# Antibody Fv variants against a DUF2795 domain-containing protein

Target, DUF2795 domain-containing protein from an Armatimonadota bacterium: MGGGFGAFLAHSNIVNFIKDVDFPCSKQDLINHAEDHNAPQKIIEALEKLPDKEYTSIADVTENMVKSKV

Starting design, an antibody Fv with a heavy chain (HC) and a light chain (LC), each numbered sequentially from its first residue: VH: EVQLVESGGGLVQPGGSLRLSCAASGFTISDYAIHWVRQAPGKGLEWVAYIITAADLIYYADSVKGRFTISADTSKNTAYLQMNSLRAEDTAVYYCARSSEESGPFALAYWGQGTLVTVSS VL: DIQMTQSPSSLSASVGDRVTITCRASQSINNLLAWYQQKPGKAPKLLIYSATSLQSGVPSRFSGSRSGTDFTLTISSLQPEDFATYYCQQILIYPYTFGQGTKVEIK

All structures and binding effects on this page were computed, not measured, and would need experimental confirmation.

## HC D31S + HC A33F

All told, the HC D31S + HC A33F variant was predicted to bind the target far more weakly than the parent, here the starting design. Both mutations fell in CDR-H1. Neither HC Asp31 nor HC Ala33 had a lasting contact with the target in the parent, so no existing interaction was obviously given up. The model could not place the variant reliably, which left no new contacts to read. Phe is much larger than Ala, so crowding was one possible cause, but the pair alone could not show which mutation mattered. The parent was kept.

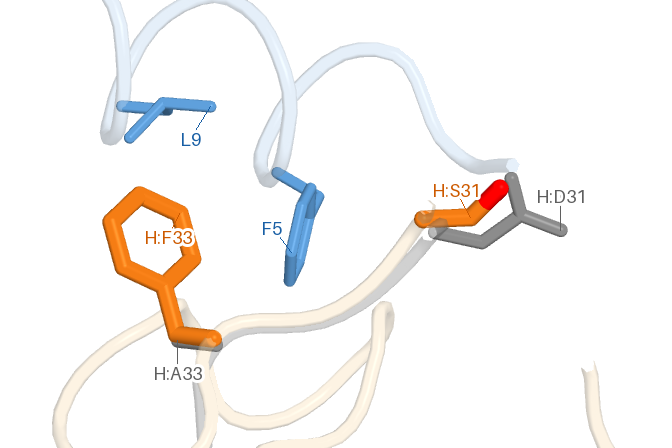
Close-up of HC D31S and HC A33F laid onto the parent's pose, with the old side chains in gray, the new ones in orange, and target Phe5 and Leu9 in blue. Only one of the repeated predictions is pictured each time, with dashes for its possible hydrogen bonds; the text follows the consensus of the predictions, so the two can differ.

## HC A33F

In comparison to the parent, the binder carrying HC A33F alone showed a large predicted loss of affinity for the target. This mutation put a bulky aromatic ring in CDR-H1 where the small HC Ala33 had made no steady contact. Once more the modelled complex was too uncertain to say where the ring went. The result showed that HC A33F was enough to cause a large predicted loss in this parent, without help from HC D31S. A poor fit for the added bulk was the likeliest reading. The starting design remained the parent.

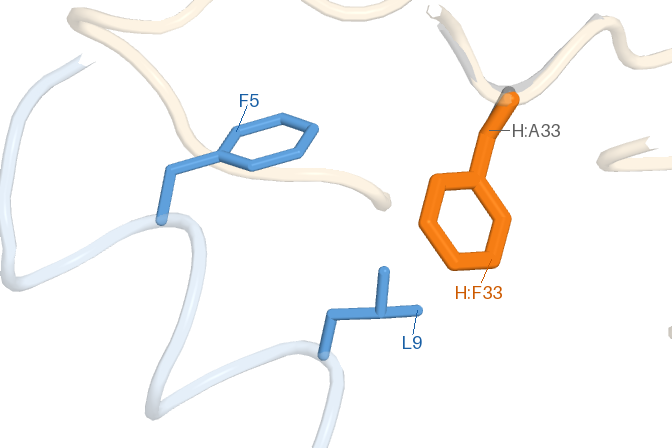
Close-up of HC A33F laid onto the parent's pose, with target Phe5 and Leu9.

## LC Y94H

With LC Y94H, the predicted association of this binder with the target seemed to deteriorate badly. LC Tyr94 sat in CDR-L3, where its side chain lay against target Asn16 and Lys19 while its own backbone hydrogen-bonded to Lys19. No trustworthy pose came back for the His variant, so the fate of those contacts was unknown. His is also aromatic, but it is smaller and more polar than Tyr, and it may have covered Asn16 and the long Lys19 side chain less well. The mutation was not carried forward.

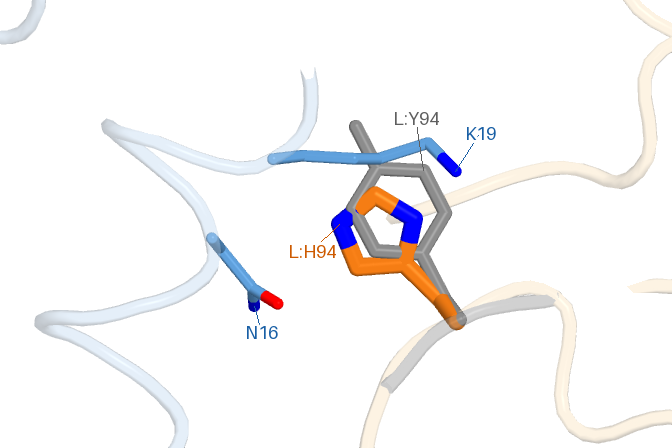
Close-up of LC Y94H laid onto the parent's pose, with target Asn16 and Lys19.

## HC A33F + HC I58T

For binding to the target, HC A33F + HC I58T was predicted to be strongly detrimental. The first mutation enlarged a CDR-H1 side chain; the second replaced a greasy CDR-H2 residue with a smaller, polar one. Neither HC Ala33 nor HC Ile58 had touched the target steadily in the parent, and the variant's own interface could not be modelled with confidence. HC A33F had already given a large predicted loss by itself in this same parent, so it could account for the result. What HC I58T contributed stayed unresolved. The parent did not change.

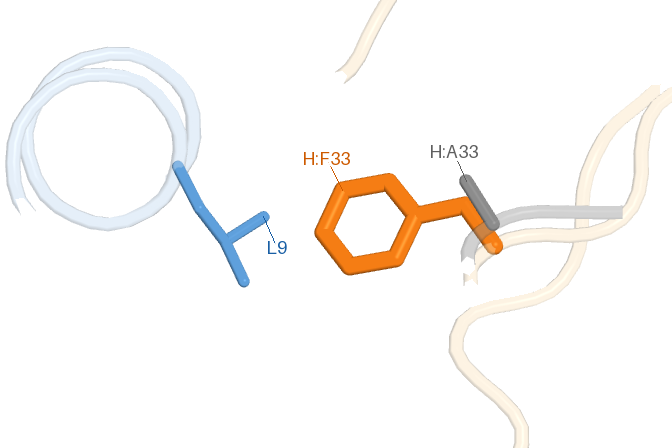
Close-up of HC A33F laid onto the parent's pose, with target Leu9.

## LC L92I

The sequence containing LC L92I was predicted to bind the target with about the same tightness as the parent. LC Leu92, in CDR-L3, rested on target Ile58, Ala59 and Thr62, and LC Ile92 kept all three contacts. That fits the chemistry, since Leu and Ile are hydrophobic side chains of equal size.

The binder did shift on the target. HC Tyr50 gained hydrogen bonds to Asn13 and Asn16, and HC Asp31 came up against Gly2. In exchange, HC Glu101 left Met1, HC Pro105 left Phe5, and LC Leu32 left Phe8. With no clear predicted gain, the parent was kept and Leu stayed at LC 92.

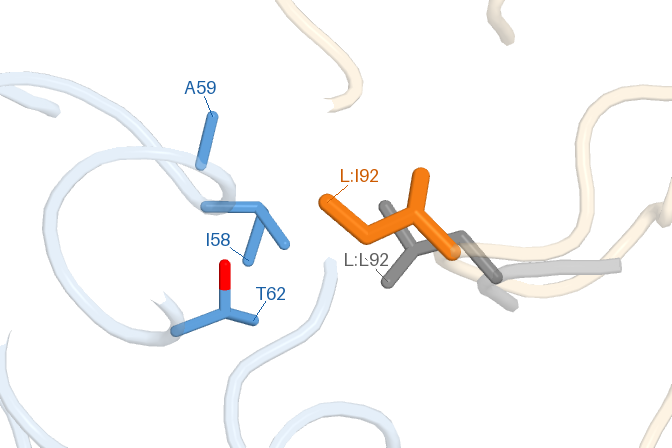
Close-up of LC L92I, with target Ile58, Ala59 and Thr62.

## HC Y59D

All told, the HC Y59D variant was predicted to bind the target far more weakly. HC Tyr59 sat in CDR-H2, with its ring against target Asn16. Asp is smaller, negatively charged and not aromatic, so it could not have offered the same surface, and that loss probably contributed. The variant's pose was too uncertain to show what, if anything, Asp touched instead. HC Tyr59 was retained in the parent.

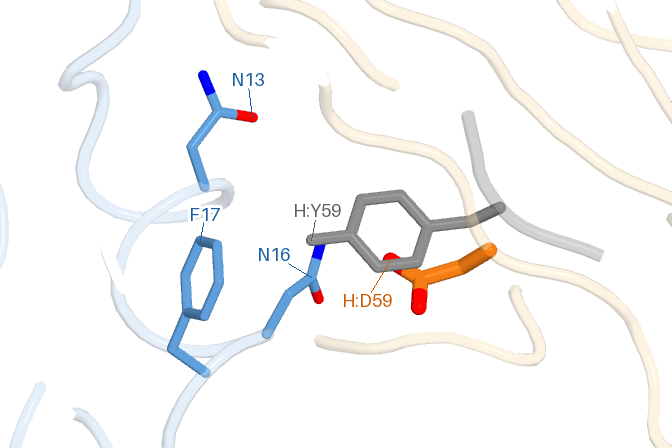
Close-up of HC Y59D, with target Asn13, Asn16 and Phe17.

## HC E101I + LC I29E

In comparison to the parent, the binder carrying HC E101I + LC I29E showed a large predicted loss of affinity for the target. HC Glu101, in CDR-H3, had packed against target Met1, while LC Ile29, in CDR-L1, had only grazed Ala59. One mutation removed a negative charge and the other introduced one, on different chains. A charge placed close to nonpolar Ala59 might have been unfavorable, but no reliable pose was available to support this, and neither mutation was tested alone. Both were dropped.

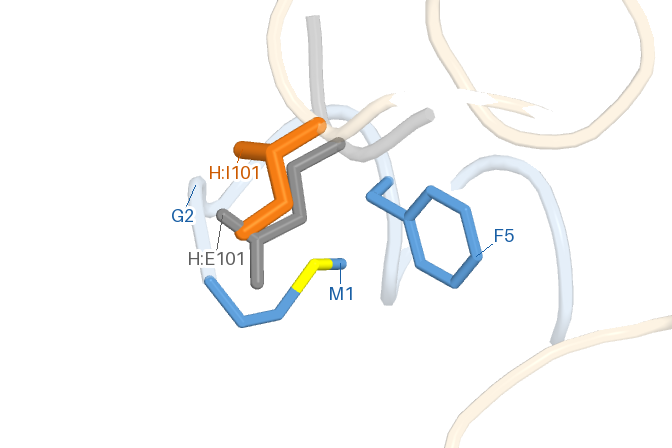
Close-up of HC E101I laid onto the parent's pose, with target Met1, Gly2 and Phe5.

## LC Y94F

With LC Y94F, the predicted association of this binder with the target seemed to hold at about the parent's level. Phe differs from Tyr only in lacking the hydroxyl group. LC Phe94 still lay against target Asn16 and Lys19, and the hydrogen bond to Lys19 persisted because it came from the residue's backbone rather than its side chain. The hydroxyl therefore appeared dispensable, at least in the model.

Elsewhere, HC Tyr50 gained a hydrogen bond to Asn16, while LC Leu32 lost its contact with Phe8. The parent, with Tyr at LC 94, was kept.

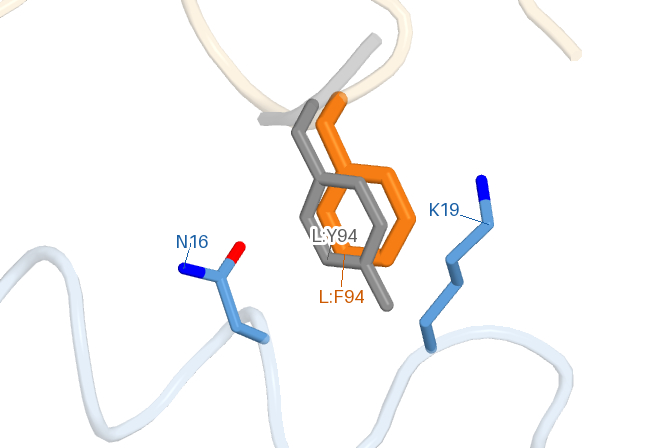
Close-up of LC Y94F, with target Asn16 and Lys19.

## LC Y94P

For binding to the target, LC Y94P was predicted to be strongly detrimental. In the parent, LC Tyr94 offered target Asn16 and Lys19 a broad ring, and its backbone bonded to Lys19. Pro is compact and has no aromatic ring, so it probably could not cover the same area. Whether the backbone bond survived could not be judged, because the modelled complex was not dependable. The parent kept its Tyr.

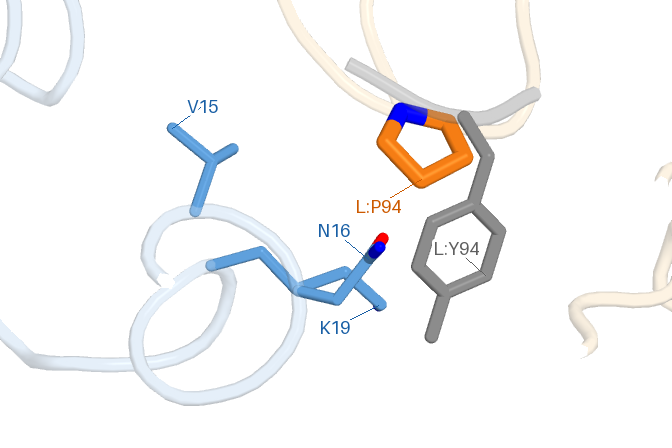
Close-up of LC Y94P, with target Val15, Asn16 and Lys19.

## LC Y94N

The sequence containing LC Y94N was predicted to bind the target much more loosely. This mutation exchanged the large ring next to target Asn16 and Lys19 for a short, polar amide. Asn can form hydrogen bonds, but it lacks the aromatic surface of Tyr, which was the likely shortfall. The model gave no settled position for LC Asn94, so no replacement contact could be identified. The mutation was not kept.

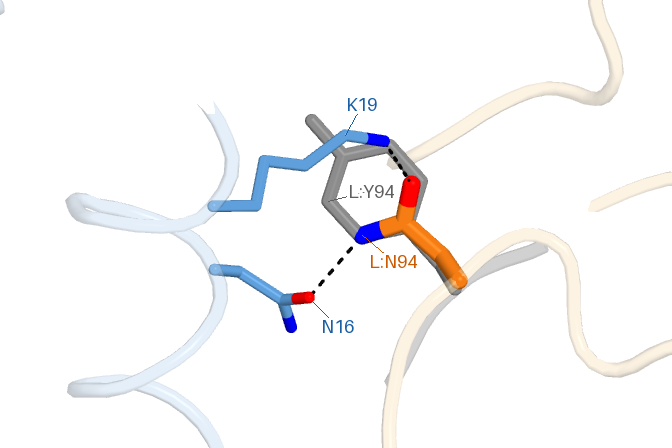
Close-up of LC Y94N, with target Asn16 and Lys19.

## HC D31S + HC S100D

All told, the HC D31S + HC S100D variant was predicted to bind the target more strongly, and it became the new parent. The first mutation removed a negative charge from CDR-H1 and the second added one in CDR-H3. The contacts did not explain the gain. HC 31 had no steady contact before or after, and HC 100 came only marginally close to target Phe5 in both cases. The one recorded change was a loss, as HC Glu101 no longer packed against Met1. The two mutations arrived together, so the predicted benefit belonged to the pair.

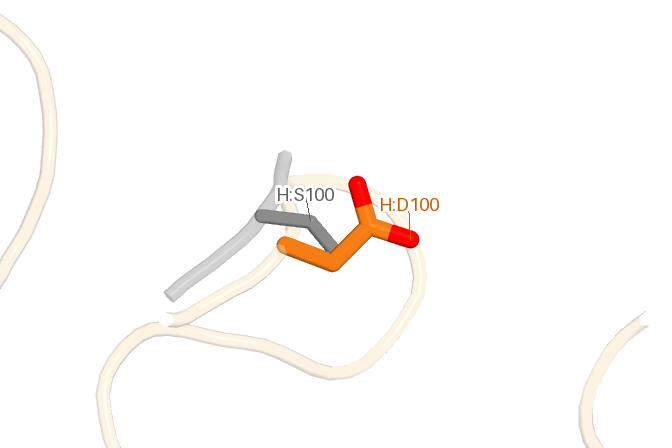
Close-up of HC S100D, with no target residue close enough to be drawn.

## HC Y59F + HC F106Q

In comparison to the parent, the binder carrying HC Y59F + HC F106Q showed a predicted gain in affinity for the target. In CDR-H2, HC Tyr59 had packed on target Asn16 and hydrogen-bonded to it. HC Phe59 gave up that bond but kept the packing and extended it to Phe17. In CDR-H3, HC Phe106 had only packed on Ser12, whereas HC Gln106 packed there and also formed a hydrogen bond, as its polar side chain allowed.

The pose shifted too. HC Tyr50 gained hydrogen bonds to Asn13 and Asn16, and HC Leu57 moved from Leu9 to Phe17. HC Ile52 lost Leu9 and HC Pro105 lost Phe5. The separate contributions were not isolated, and both mutations went into the new parent.

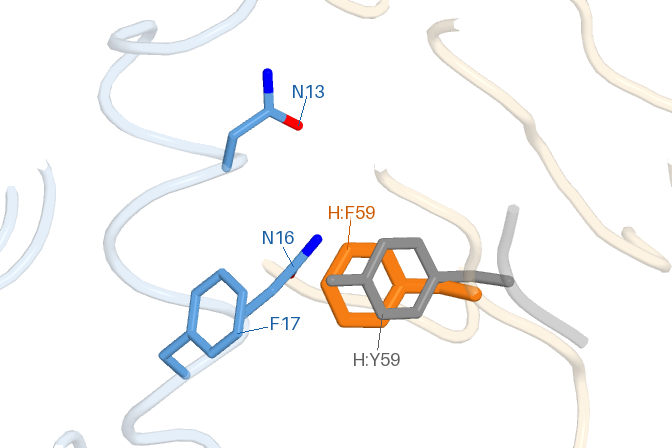
Close-up of HC Y59F, with target Asn13, Asn16 and Phe17.

## LC L92S + LC Y94R

With LC L92S + LC Y94R, the predicted association of this binder with the target seemed to deteriorate sharply. Both mutations changed CDR-L3. LC Leu92 had covered target Ile58, Ala59 and Thr62, and Ser is too small and polar to replace that hydrophobic surface. LC Tyr94 had packed on Asn16 and Lys19, and Arg would have brought a positive charge near the positively charged Lys19. Either change could have hurt, but the pair did not separate them, and the pose was too unclear to help. The parent was unchanged.

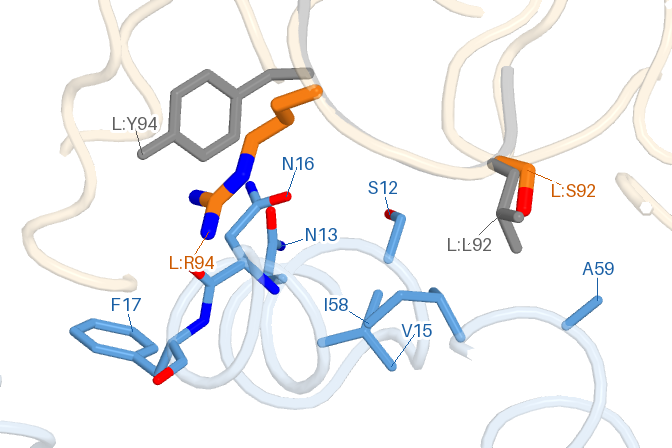
Close-up of LC L92S and LC Y94R laid onto the parent's pose, with target Ser12, Asn13, Val15, Asn16, Phe17, Ile58 and Ala59.

## HC Y32N + HC E102I

For binding to the target, HC Y32N + HC E102I was predicted to be neutral. HC Tyr32, in CDR-H1, had no lasting contact in the parent, and neither did the Asn that replaced it. HC Glu102, in CDR-H3, had come only lightly near target Met1 and Gly2, and HC Ile102 lost even that. With so little contact at stake, a small effect was unsurprising. The backbone of LC Tyr94 gained a hydrogen bond to Asn16, without a clear predicted benefit. Neither mutation was carried forward.

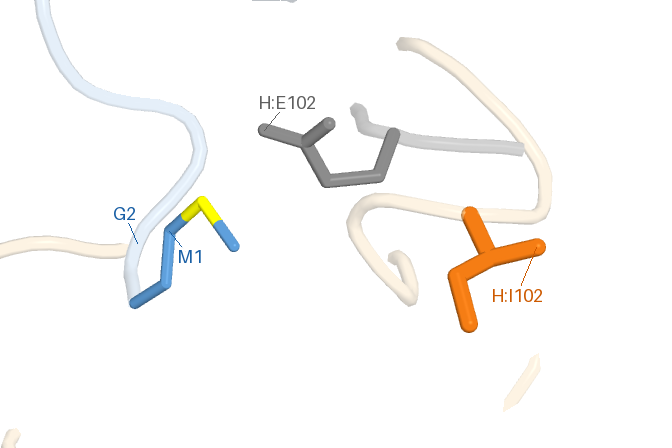
Close-up of HC E102I, with target Met1 and Gly2.

## HC A33F in the updated parent

The sequence containing HC A33F was predicted to bind the target more tightly, and it became the new parent. The same mutation had given a large predicted loss in the starting design. This time the model placed HC Phe33 against target Asn13, a contact that the small Ala had not made. The parent now carried four other mutations and sat in a shifted pose, which may have made room for the ring. Which of those earlier changes mattered was not tested.

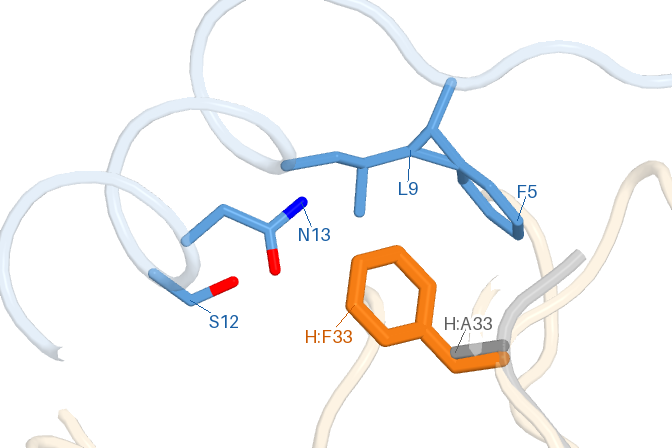
Close-up of HC A33F, with target Phe5, Leu9, Ser12 and Asn13.

## LC L92F

All told, the LC L92F variant was predicted to bind the target far more weakly. LC Phe92 still packed on target Ile58 and Thr62 but lost Ala59. The pose shifted, and LC Asn30 lost both its packing on Ala59 and its hydrogen bond to that residue's backbone. HC Leu57 reached Pro40, and the backbone of LC Tyr94 bonded to Asn16, but these gains did not offset the predicted loss. Phe is bulkier than Leu and probably fitted this site poorly. The parent kept LC Leu92.

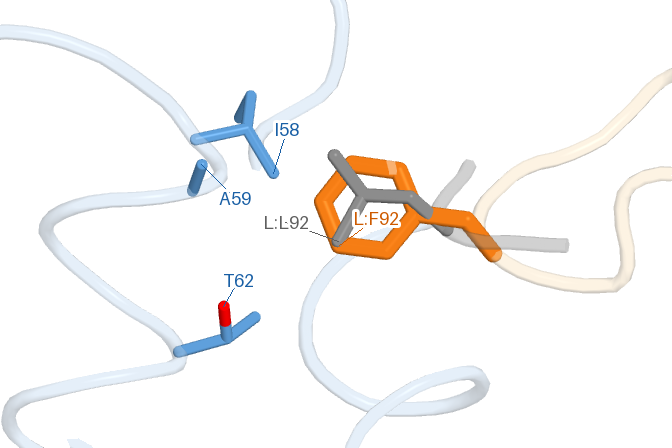
Close-up of LC L92F, with target Ile58, Ala59 and Thr62.

## Final design

The best design was the parent left by the second HC A33F variant. It carried HC D31S, HC A33F, HC Y59F, HC S100D and HC F106Q, with the light chain unchanged, and was predicted to bind far better than the starting design.

Final design, HC and LC: VH: EVQLVESGGGLVQPGGSLRLSCAASGFTISSYFIHWVRQAPGKGLEWVAYIITAADLIFYADSVKGRFTISADTSKNTAYLQMNSLRAEDTAVYYCARSDEESGPQALAYWGQGTLVTVSS VL: DIQMTQSPSSLSASVGDRVTITCRASQSINNLLAWYQQKPGKAPKLLIYSATSLQSGVPSRFSGSRSGTDFTLTISSLQPEDFATYYCQQILIYPYTFGQGTKVEIK

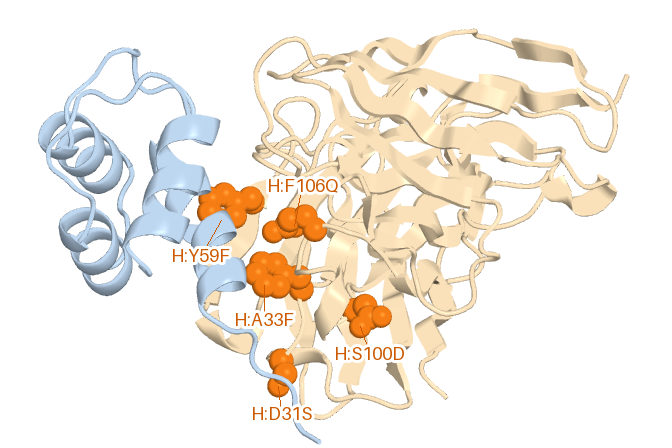
The whole final complex, with the target in pale blue, the binder in pale orange, and the side chains that differ from the starting design as orange spheres.

## What this target wants from a binder

On the light chain, the predictions favored a medium-sized hydrophobic residue at LC 92, facing target Ile58, Ala59 and Thr62. Leu and Ile scored alike, Phe was much worse, and Ser failed only alongside another mutation. LC 94 favored a large aromatic ring over Asn16 and Lys19. Tyr and Phe were equivalent, while His, Asn and Pro were best avoided; Arg was never tested alone. LC Asn30 on Ala59, LC Ile93 among Val15, Asn16, Lys19 and Ile58, and the LC Asp1 salt bridge with Lys19 were worth keeping, though none was mutated.

On the heavy chain, HC 59 favored an aromatic residue against Asn16 and Phe17, and Asp was a poor choice. HC Tyr50 bonded to Asn13 and Asn16 in the final model, and HC Leu57 supplied hydrophobic contact with Asn13 and Phe17. Gln at HC 106 suited Ser12, although its benefit was never separated from that of HC Y59F. Phe at HC 33 was favored only in the later parent, so it should be judged in context.

HC D31S and HC S100D helped as a pair for reasons the contacts did not show. The packing of HC Glu101 on Met1 seemed expendable, since it was lost in a variant predicted to improve.